# Side-chain changes in an antibody Fv modelled against 6-carboxy-5,6,7,8-tetrahydropterin synthase

The target was a bacterial 6-carboxy-5,6,7,8-tetrahydropterin synthase, with the sequence: MPKWIVSKSIEIDASHIVEGYNGPCARLHGHRWRIEASIIVEKLNEIGIGIDFSEIKQKLENLNLDHQHLNDIISPATAESLAKYIFDTLKQQGLNVLKVTVWETPNNKIEYSDD

The starting binder was an antibody Fv: VH: QVQLQESGAELVRPGASVKLSCKASGYTSTVHRINWVKQRPGQGLEWIGNIIMPTGYTNYNQKFKDKATLTVDKSSNTAYIQLSSPTSEDSAVYYCTRKRESVQYWGQGTTLTVSA VL: DIQLTQSPALMSASPGEKVTMTCSASSSVYSVYWYQQKPRSSPKPWIYLTSNLVSGVPARFSGSGSGTSYSLTISSMEAEDAATYYCQQDGLDSWTFGGGTKLELK

In silico complex, binder last:
Amino acid sequence: MPKWIVSKSIEIDASHIVEGYNGPCARLHGHRWRIEASIIVEKLNEIGIGIDFSEIKQKLENLNLDHQHLNDIISPATAESLAKYIFDTLKQQGLNVLKVTVWETPNNKIEYSDD
Amino acid sequence: QVQLQESGAELVRPGASVKLSCKASGYTSTVHRINWVKQRPGQGLEWIGNIIMPTGYTNYNQKFKDKATLTVDKSSNTAYIQLSSPTSEDSAVYYCTRKRESVQYWGQGTTLTVSA
Amino acid sequence: DIQLTQSPALMSASPGEKVTMTCSASSSVYSVYWYQQKPRSSPKPWIYLTSNLVSGVPARFSGSGSGTSYSLTISSMEAEDAATYYCQQDGLDSWTFGGGTKLELK
Repeated sequence: MPKWIVSKSIEIDASHIVEGYNGPCARLHGHRWRIEASIIVEKLNEIGIGIDFSEIKQKLENLNLDHQHLNDIISPATAESLAKYIFDTLKQQGLNVLKVTVWETPNNKIEYSDD
Repeated sequence: QVQLQESGAELVRPGASVKLSCKASGYTSTVHRINWVKQRPGQGLEWIGNIIMPTGYTNYNQKFKDKATLTVDKSSNTAYIQLSSPTSEDSAVYYCTRKRESVQYWGQGTTLTVSA
Repeated sequence: DIQLTQSPALMSASPGEKVTMTCSASSSVYSVYWYQQKPRSSPKPWIYLTSNLVSGVPARFSGSGSGTSYSLTISSMEAEDAATYYCQQDGLDSWTFGGGTKLELK
């Protein structure tokens, strides 16, 4: 059966403290994060669309992560935990999530999926 | 300041479902993780589960999965715990908690008494 | 499935004594949190992220540790420090509390 993978990203500004880094006590700092959900679609609707990009965008924005201190939402407050949190949340909301990708900086990314 | 206002003490008969509330106030954050904790008289602290407002995403301690149901009403910024088929083992103080700037703040607790 | 074991379960100290209590994790954790609880009161946040004092906590308190071994220290016991202290591991998917250390004034 053919499958489509529909991906959409947003950017957020969020702060975190990275504990357990095995160095000096971590300092509070912020990043402009890019978060992306990749959704598996097996059926198209009557007009040939599997899932609207705006629906994915809205579900990402409804996480309300922008301008937040991530340590208050996830623990540990790492890119890995953020990716898992977003994946699990979207999956609980009924989306067929393939993976979530999080860029902590433009060059550093983490991908999370379950098998 | 973060304030957590929990519902008042409850006395219920065994088997009568009960729903306790926890209203968060005192700042403008749009996302919260609310944890619920049980403490029986003279006993330690026992984690029940958490729920994320506004998404309703939940995690449960397996021990409480069939006992407790966590919900939120984001319009009133209120979290709820519903206890099904309460027994005397459910008589305890129930706390809600919320984290801000990495510090976990606790409500005053709601005492639940299940009559024998 | 992290378990936290606090030692000792019960201890006493005279005013001015140094107090140390421990919290051992069954596997490595990133940090622990400490709470003070007095009778008929809710737990109060005391130490967060292993070593940071919550605002208003007296400077005689300190927290330390890493991996599986953590401690709370009072450099000089005062009567108001008599309470039960709980350690906690904070995870998105689950929390774990230690069993508590009851500290009494001798």

The site combined a helical face of the target, including K84, Y85, D88, T89 and Q92, with a stretch from L63 to P76 and a loop bearing I17 and E19. At the start, CDR-H2 lay on the helical face, CDR-H1 met target N64 and Q68, and CDR-H3 met target N71 and D72. The light chain reached target I17, E19, S75, P76 and parts of the helix.

Binder residues are marked heavy or light, and numbering runs sequentially along each chain. Each candidate was built on the best design so far, called the current lead, and compared with it. All structures and outcomes here were computed, and none was measured in an experiment.

## 1. Heavy I52→V

Heavy I52→V was worth a look because it improved predicted binding. In CDR-H2, isoleucine had packed against target Y85, which the shorter valine only grazed, while light L92 gained contact with target I74. Trimming the side chain may have let neighbouring loops settle better, although the contacts did not establish this. The candidate became the current lead.

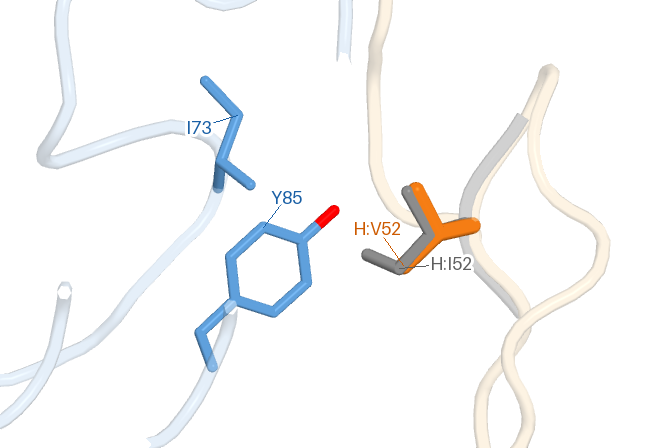
Heavy I52→V is shown with target I73 and Y85, the old side chain in gray, the new in orange and the target residues in blue. The close-ups each come from a single predicted structure, whose polar contacts are dashed; a bond that most other predictions lack is treated as absent in the text.

## 2. Light N52→S

With light N52→S in place, the binder matched the current lead in the predictions. Neither residue at this CDR-L2 position made lasting contact with the target, so exchanging small polar side chains presumably mattered little. The change was not kept.

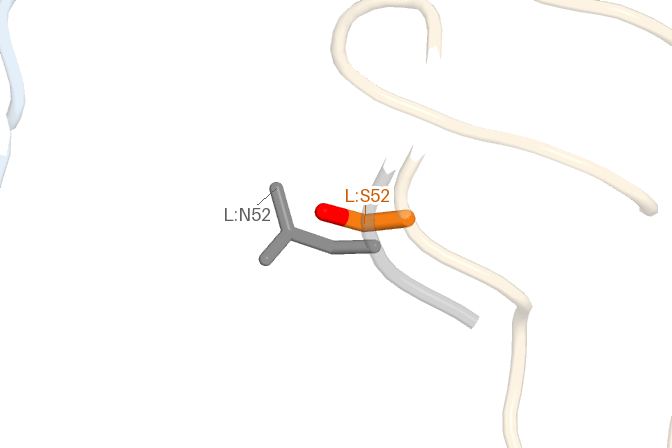
Light N52→S is shown with no target residue near enough to draw.

## 3. Heavy T55→A, light L49→W and light L92→F

The binder bearing heavy T55→A, light L49→W and light L92→F was predicted to stick far less well than the current lead. Heavy A55 gave up threonine's packing against target L63 and T89, making a backbone hydrogen bond to target Q93 instead. Light W49 still lay against target I17 and E19. Light F92 reached target Y85 but lacked leucine's backbone hydrogen bond with target S75. Either loss could have contributed, and all three changes were discarded.

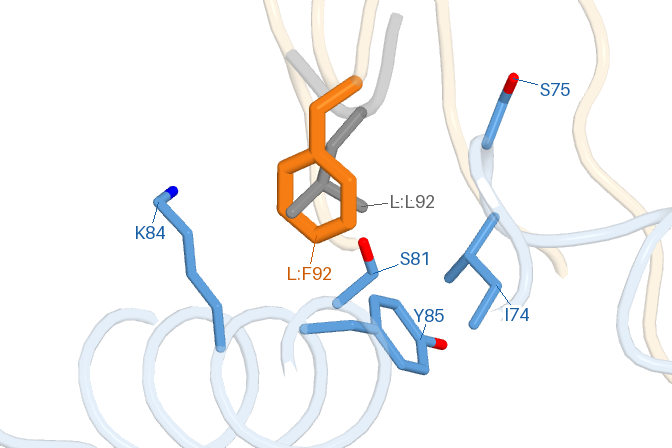
Light L92→F is shown with target I74, S75, S81, K84 and Y85.

## 4. Light G91→Y

Under light G91→Y, predicted affinity rose. Glycine in CDR-L3 had scarcely reached target S75, whereas tyrosine packed on target P76. Light D93 also engaged target I74 and the S75 backbone, although heavy S102 lost its hydrogen bonds to target H69 and D72. Aromatic rings pack well on proline, and replacing a flexible glycine may also have steadied the loop. This candidate became the current lead.

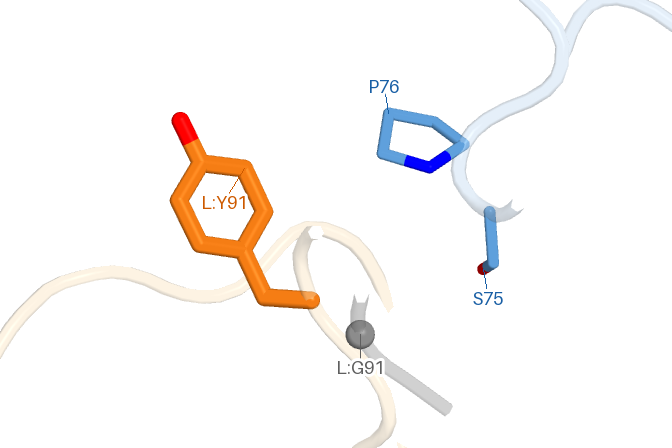
Light G91→Y is shown with target S75 and P76.

## 5. Light L49→W

The light L49→W change seemed to do little to predicted binding. Leucine in CDR-L2 had rested against target E19. Tryptophan added packing on target I17 and a hydrogen bond to E19, as its indole NH permits, but heavy T55 lost contact with target T89. The added contacts brought no net advantage, and the current lead stood.

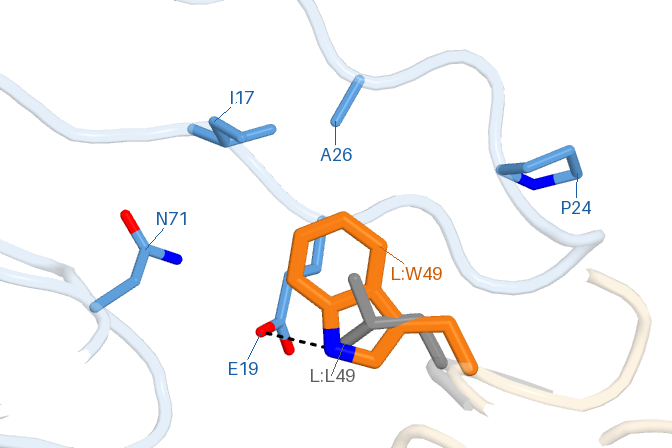
Light L49→W is shown with target I17, E19, P24, A26 and N71.

## 6. Heavy G56→D

With heavy G56→D, the binder's predicted hold loosened greatly. Glycine in CDR-H2 had only brushed target Q92, and the variant could not be placed reliably on the target, so no new contacts could be interpreted. The loop may have needed a backbone shape favoured by glycine, or tolerated the charge poorly. Glycine was retained.

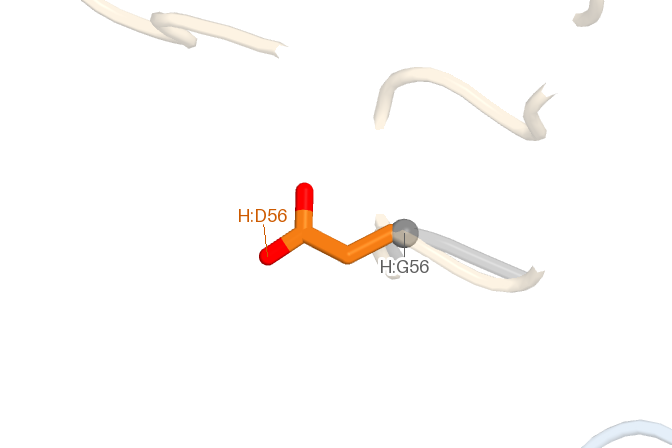
Heavy G56→D is shown laid onto the earlier design's pose, with no target residue near enough to draw.

## 7. Light Y30→F

Light Y30→F deserved attention because it greatly impaired predicted binding. Tyrosine in CDR-L1 had packed on target Y21 and P76, while phenylalanine kept only P76. The whole binder shifted: heavy H32 met target N64 and Q68, but heavy R33, V52 and T55 lost contact with target I73, Y85 and L63, respectively. The local contacts did not explain so wide a rearrangement, and the change was dropped.

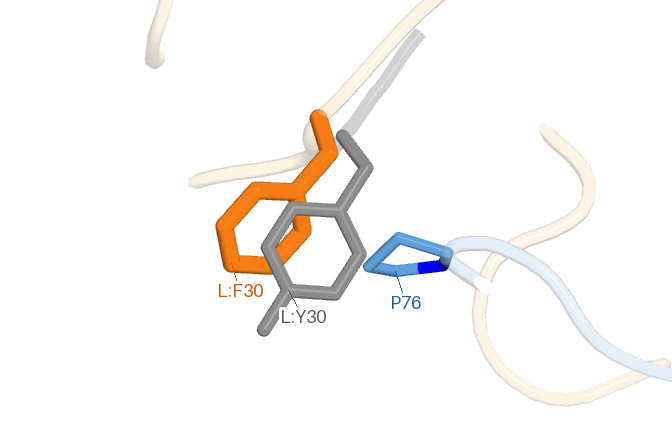
Light Y30→F is shown with target P76, the old binder laid onto the new pose.

## 8. Light L92→F

With light L92→F in place, the binder was predicted to perform about as well as the current lead. Both CDR-L3 residues packed on target S81 and K84 and hydrogen bonded backbone to backbone with target S75, a bond that needs no particular side chain. Heavy T55 lost contact with target T89, and the change was not kept. Since both light changes from candidate 3 had now proved neutral singly, suspicion fell on heavy T55→A, though the background differed and it was never tested alone.

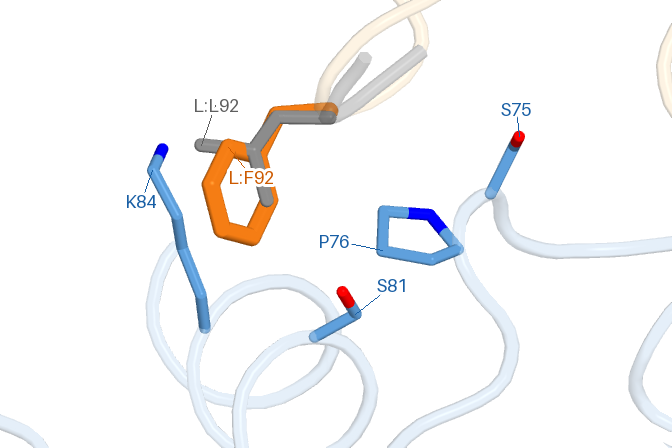
Light L92→F is shown with target S75, P76, S81 and K84.

## 9. Heavy M53→R, light L49→W and light L92→F

The binder bearing heavy M53→R, light L49→W and light L92→F was predicted to stick better than the current lead. Neither methionine nor arginine at heavy 53, in CDR-H2, held a steady target contact. Light W49 again added packing on target I17 and a hydrogen bond to target E19, while light F92 preserved leucine's contacts. The gain could have reflected an indirect effect of arginine or cooperation among the changes, so none could take sole credit. All three entered the current lead.

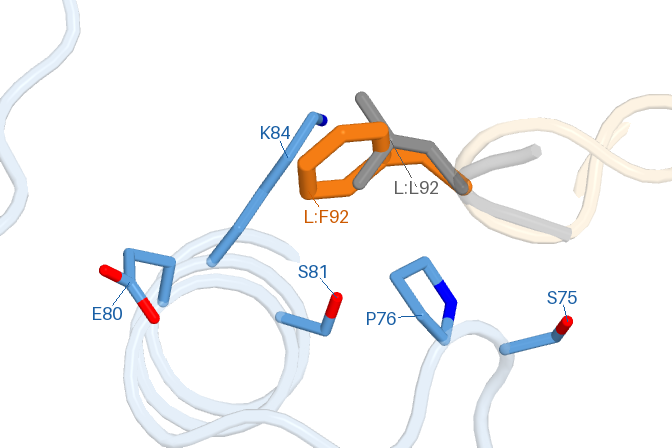
Light L92→F is shown with target S75, P76, E80, S81 and K84.

## 10. Light Y30→F

Under light Y30→F, predicted affinity held steady on this background. Either ring packed on target P76, and light F92 gained contact with that proline too. The contrast with candidate 7 suggested that the cost of removing the hydroxyl depended on the rest of the binder. The current lead was unchanged.

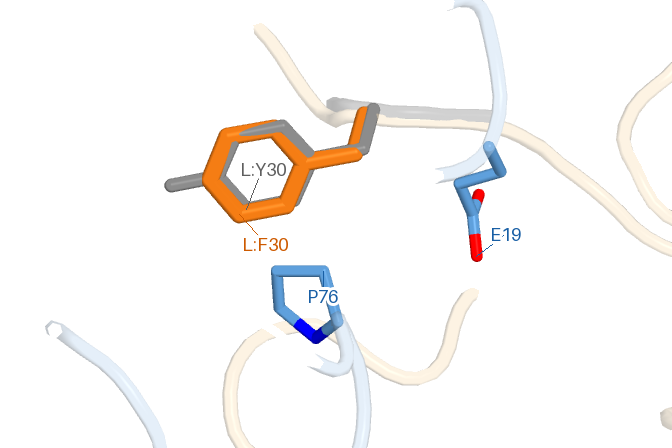
Light Y30→F is shown with target E19 and P76.

## 11. Heavy S102→V, light Y30→H and light F92→L

Together, heavy S102→V, light Y30→H and light F92→L seemed to make little difference to predicted binding. Heavy 102, in CDR-H3, remained marginal beside target N71, and light L92 kept phenylalanine's contacts. Light H30 stayed on target P76 and added hydrogen bonds to target E19 and S75, but heavy E101 lost its backbone bond to target D72. Gains and losses may have cancelled, and none of the changes was kept.

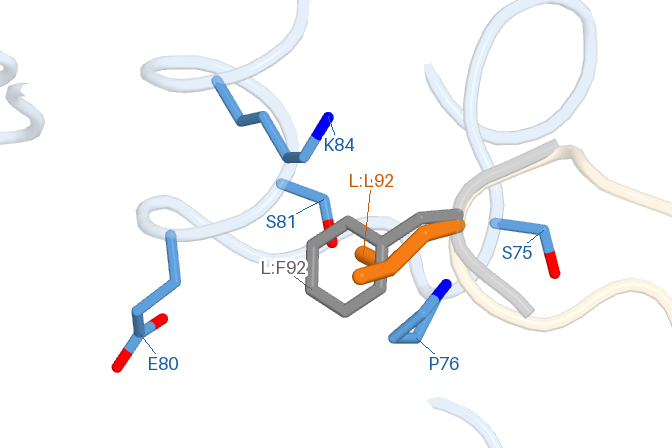
Light F92→L is shown with target S75, P76, E80, S81 and K84.

## 12. Light D90→P

With light D90→P, the predicted hold on the target loosened sharply. Aspartate's hydrogen bond to target S75 gave way to one from the proline backbone. Light F92 and D93 lost their packing on target K84 and I74, as did heavy K99 on target D72. Proline has no polar side chain and restricts the backbone, so it may have distorted CDR-L3. Aspartate was retained.

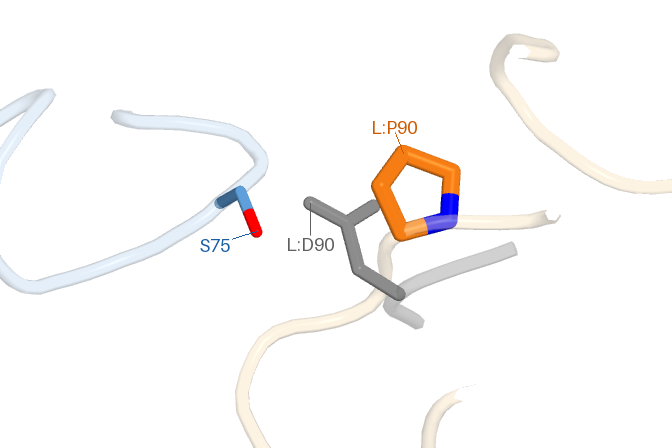
Light D90→P is shown with target S75.

## 13. Heavy T30→R, light Y30→S and light D90→T

The combination of heavy T30→R, light Y30→S and light D90→T was informative because it left predicted binding about the same. In CDR-H1, heavy R30 stayed on target N64 and traded a hydrogen bond to target Q68 for bonds to N64 and the target D66 backbone. Light S30 largely withdrew from target P76, where light Y91 now packed. Light T90 kept the bond to target S75, suggesting that a neutral polar group could serve there. The current lead stood.

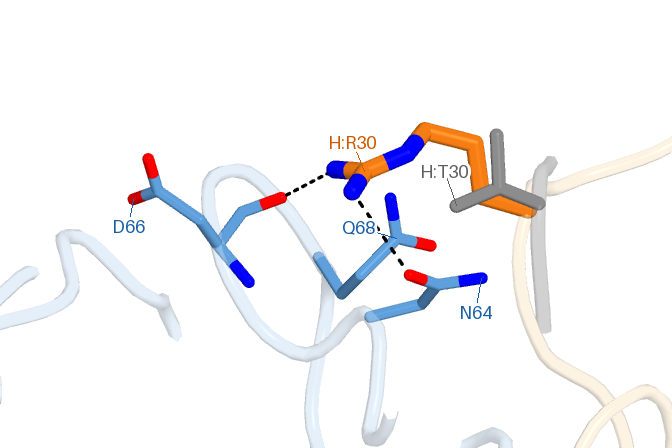
Heavy T30→R is shown with target N64, D66 and Q68.

## 14. Heavy Y57→N

With heavy Y57→N in place, the binder underperformed the current lead in the predictions. The CDR-H2 tyrosine had spanned target Y85, D88, T89 and Q92. Asparagine still reached Y85 and hydrogen bonded to T89, but left D88 and Q92. A new polar bond apparently could not replace broad coverage of the helix, and tyrosine stayed.

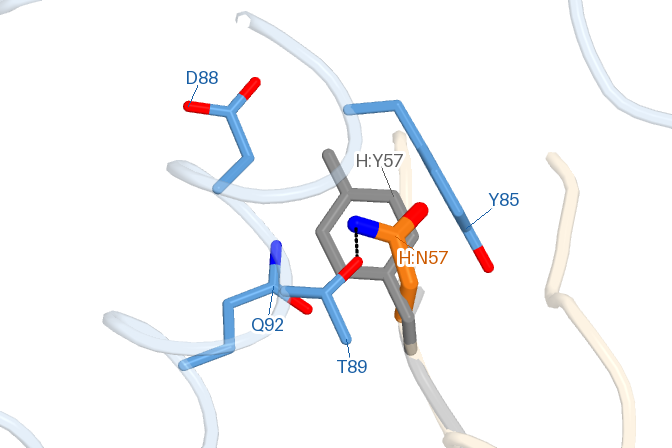
Heavy Y57→N is shown with target Y85, D88, T89 and Q92.

## 15. Heavy R100→H, heavy E101→L and light W49→L

The binder bearing heavy R100→H, heavy E101→L and light W49→L was predicted to stick less well than the current lead. In CDR-H3, heavy 100 remained peripheral, while heavy L101 kept the backbone bond to target D72 and added packing on target H69. Light L49 surrendered tryptophan's packing on target I17 and hydrogen bond to target E19. That loss was a plausible cause, but it was not isolated, and tryptophan alone had been neutral earlier. The candidate was set aside.

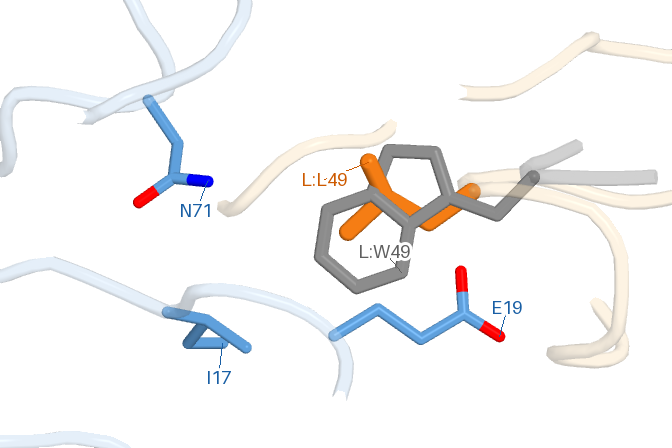
Light W49→L is shown with target I17, E19 and N71.

## 16. Heavy T30→S, heavy Y57→R and heavy S102→H

Under heavy T30→S, Y57→R and S102→H, predicted affinity fell steeply. Heavy S30 preserved threonine's contacts, and heavy H102 packed on target N71, although heavy K99 lost its packing on target D72. Heavy R57 formed a salt bridge with target D88 but left target Y85 and Q92. The result agreed with a preference for a broad ring at heavy 57, although the other changes may have contributed. None was kept.

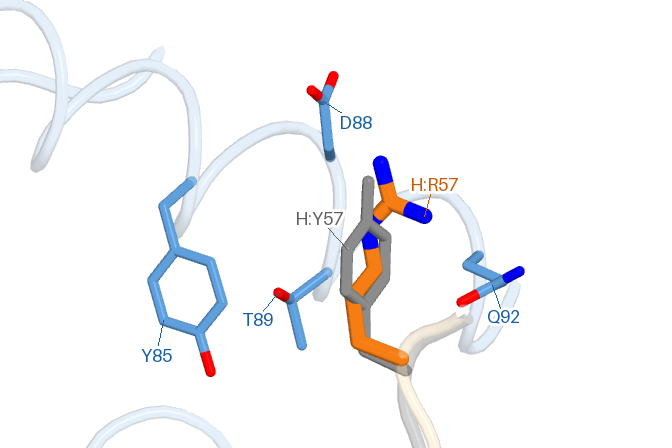
Heavy Y57→R is shown with target Y85, D88, T89 and Q92.

## 17. Light Y30→L

The light Y30→L change appeared to leave predicted binding where it was. Leucine packed on target P76 as tyrosine had, and light F92 also reached the proline. On this background an aliphatic side chain seemed sufficient, but the current lead was not displaced.

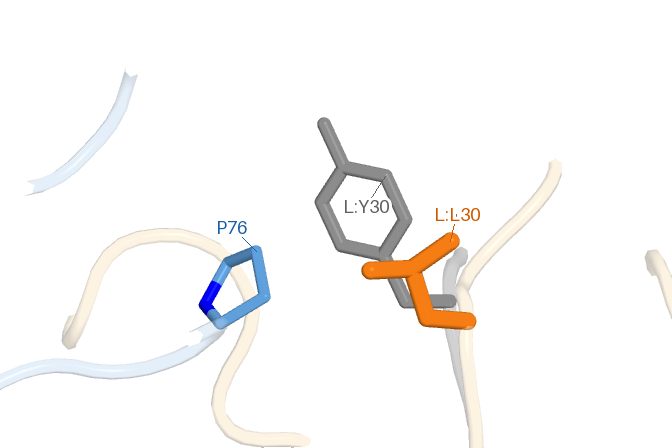
Light Y30→L is shown with target P76.

## 18. Light Y91→F

With light Y91→F, the predicted hold was essentially unchanged. In the current lead, tyrosine only skimmed target S75, whereas phenylalanine packed on target P76, and light Y30 gained contact with target E19. The hydroxyl thus appeared dispensable, and the earlier gain over glycine may have owed as much to loop shape as to direct packing. The change was not adopted.

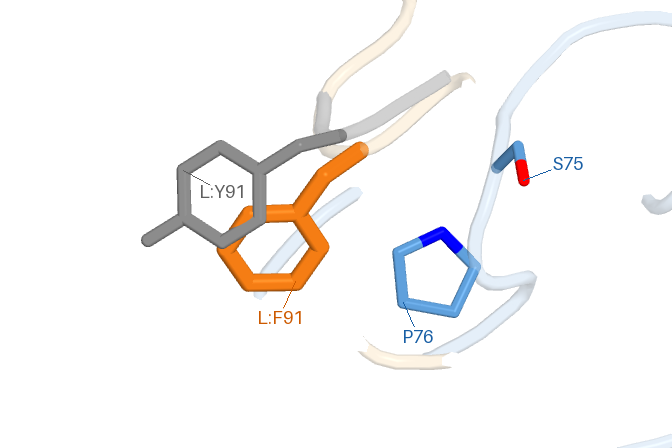
Light Y91→F is shown with target S75 and P76.

## The final design and the preferences of the site

Candidate 9 was the best design overall, carrying heavy I52→V and M53→R with light L49→W, G91→Y and L92→F. It was predicted to bind far better than the start, with a confidently modelled interface.

Its sequence was: VH: QVQLQESGAELVRPGASVKLSCKASGYTSTVHRINWVKQRPGQGLEWIGNIVRPTGYTNYNQKFKDKATLTVDKSSNTAYIQLSSPTSEDSAVYYCTRKRESVQYWGQGTTLTVSA VL: DIQLTQSPALMSASPGEKVTMTCSASSSVYSVYWYQQKPRSSPKPWIYWTSNLVSGVPARFSGSGSGTSYSLTISSMEAEDAATYYCQQDYFDSWTFGGGTKLELK

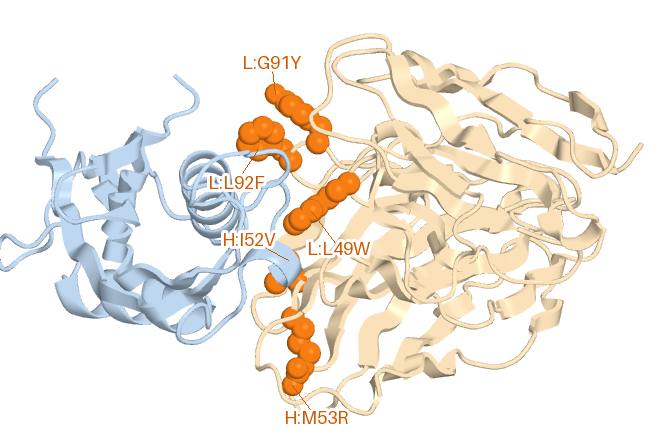
The whole final complex is shown with the target in pale blue, the binder in pale orange and side chains differing from the start as orange spheres.

On the helical face, the predictions favoured tyrosine at heavy 57 across target Y85, D88, T89 and Q92, supported by a compact valine at heavy 52, glycine at heavy 56 and, less certainly, threonine at heavy 55. Around target S75 and P76, they favoured a hydrogen-bonding side chain at light 90, an aromatic residue at light 91, and leucine or phenylalanine at light 92, whose backbone bonded to S75. Tryptophan at light 49 suited target I17 and E19, but its benefit, like that of arginine at heavy 53, appeared only in combination.

Heavy S29, T30 and V31 covered target N64 and Q68, while heavy K99 and the heavy E101 backbone engaged target N71 and D72. Light 30 accepted varied side chains, though only in the improved background. The predictions argued against aspartate at heavy 56, proline at light 90, and trading the ring at heavy 57 for a hydrogen bond or salt bridge.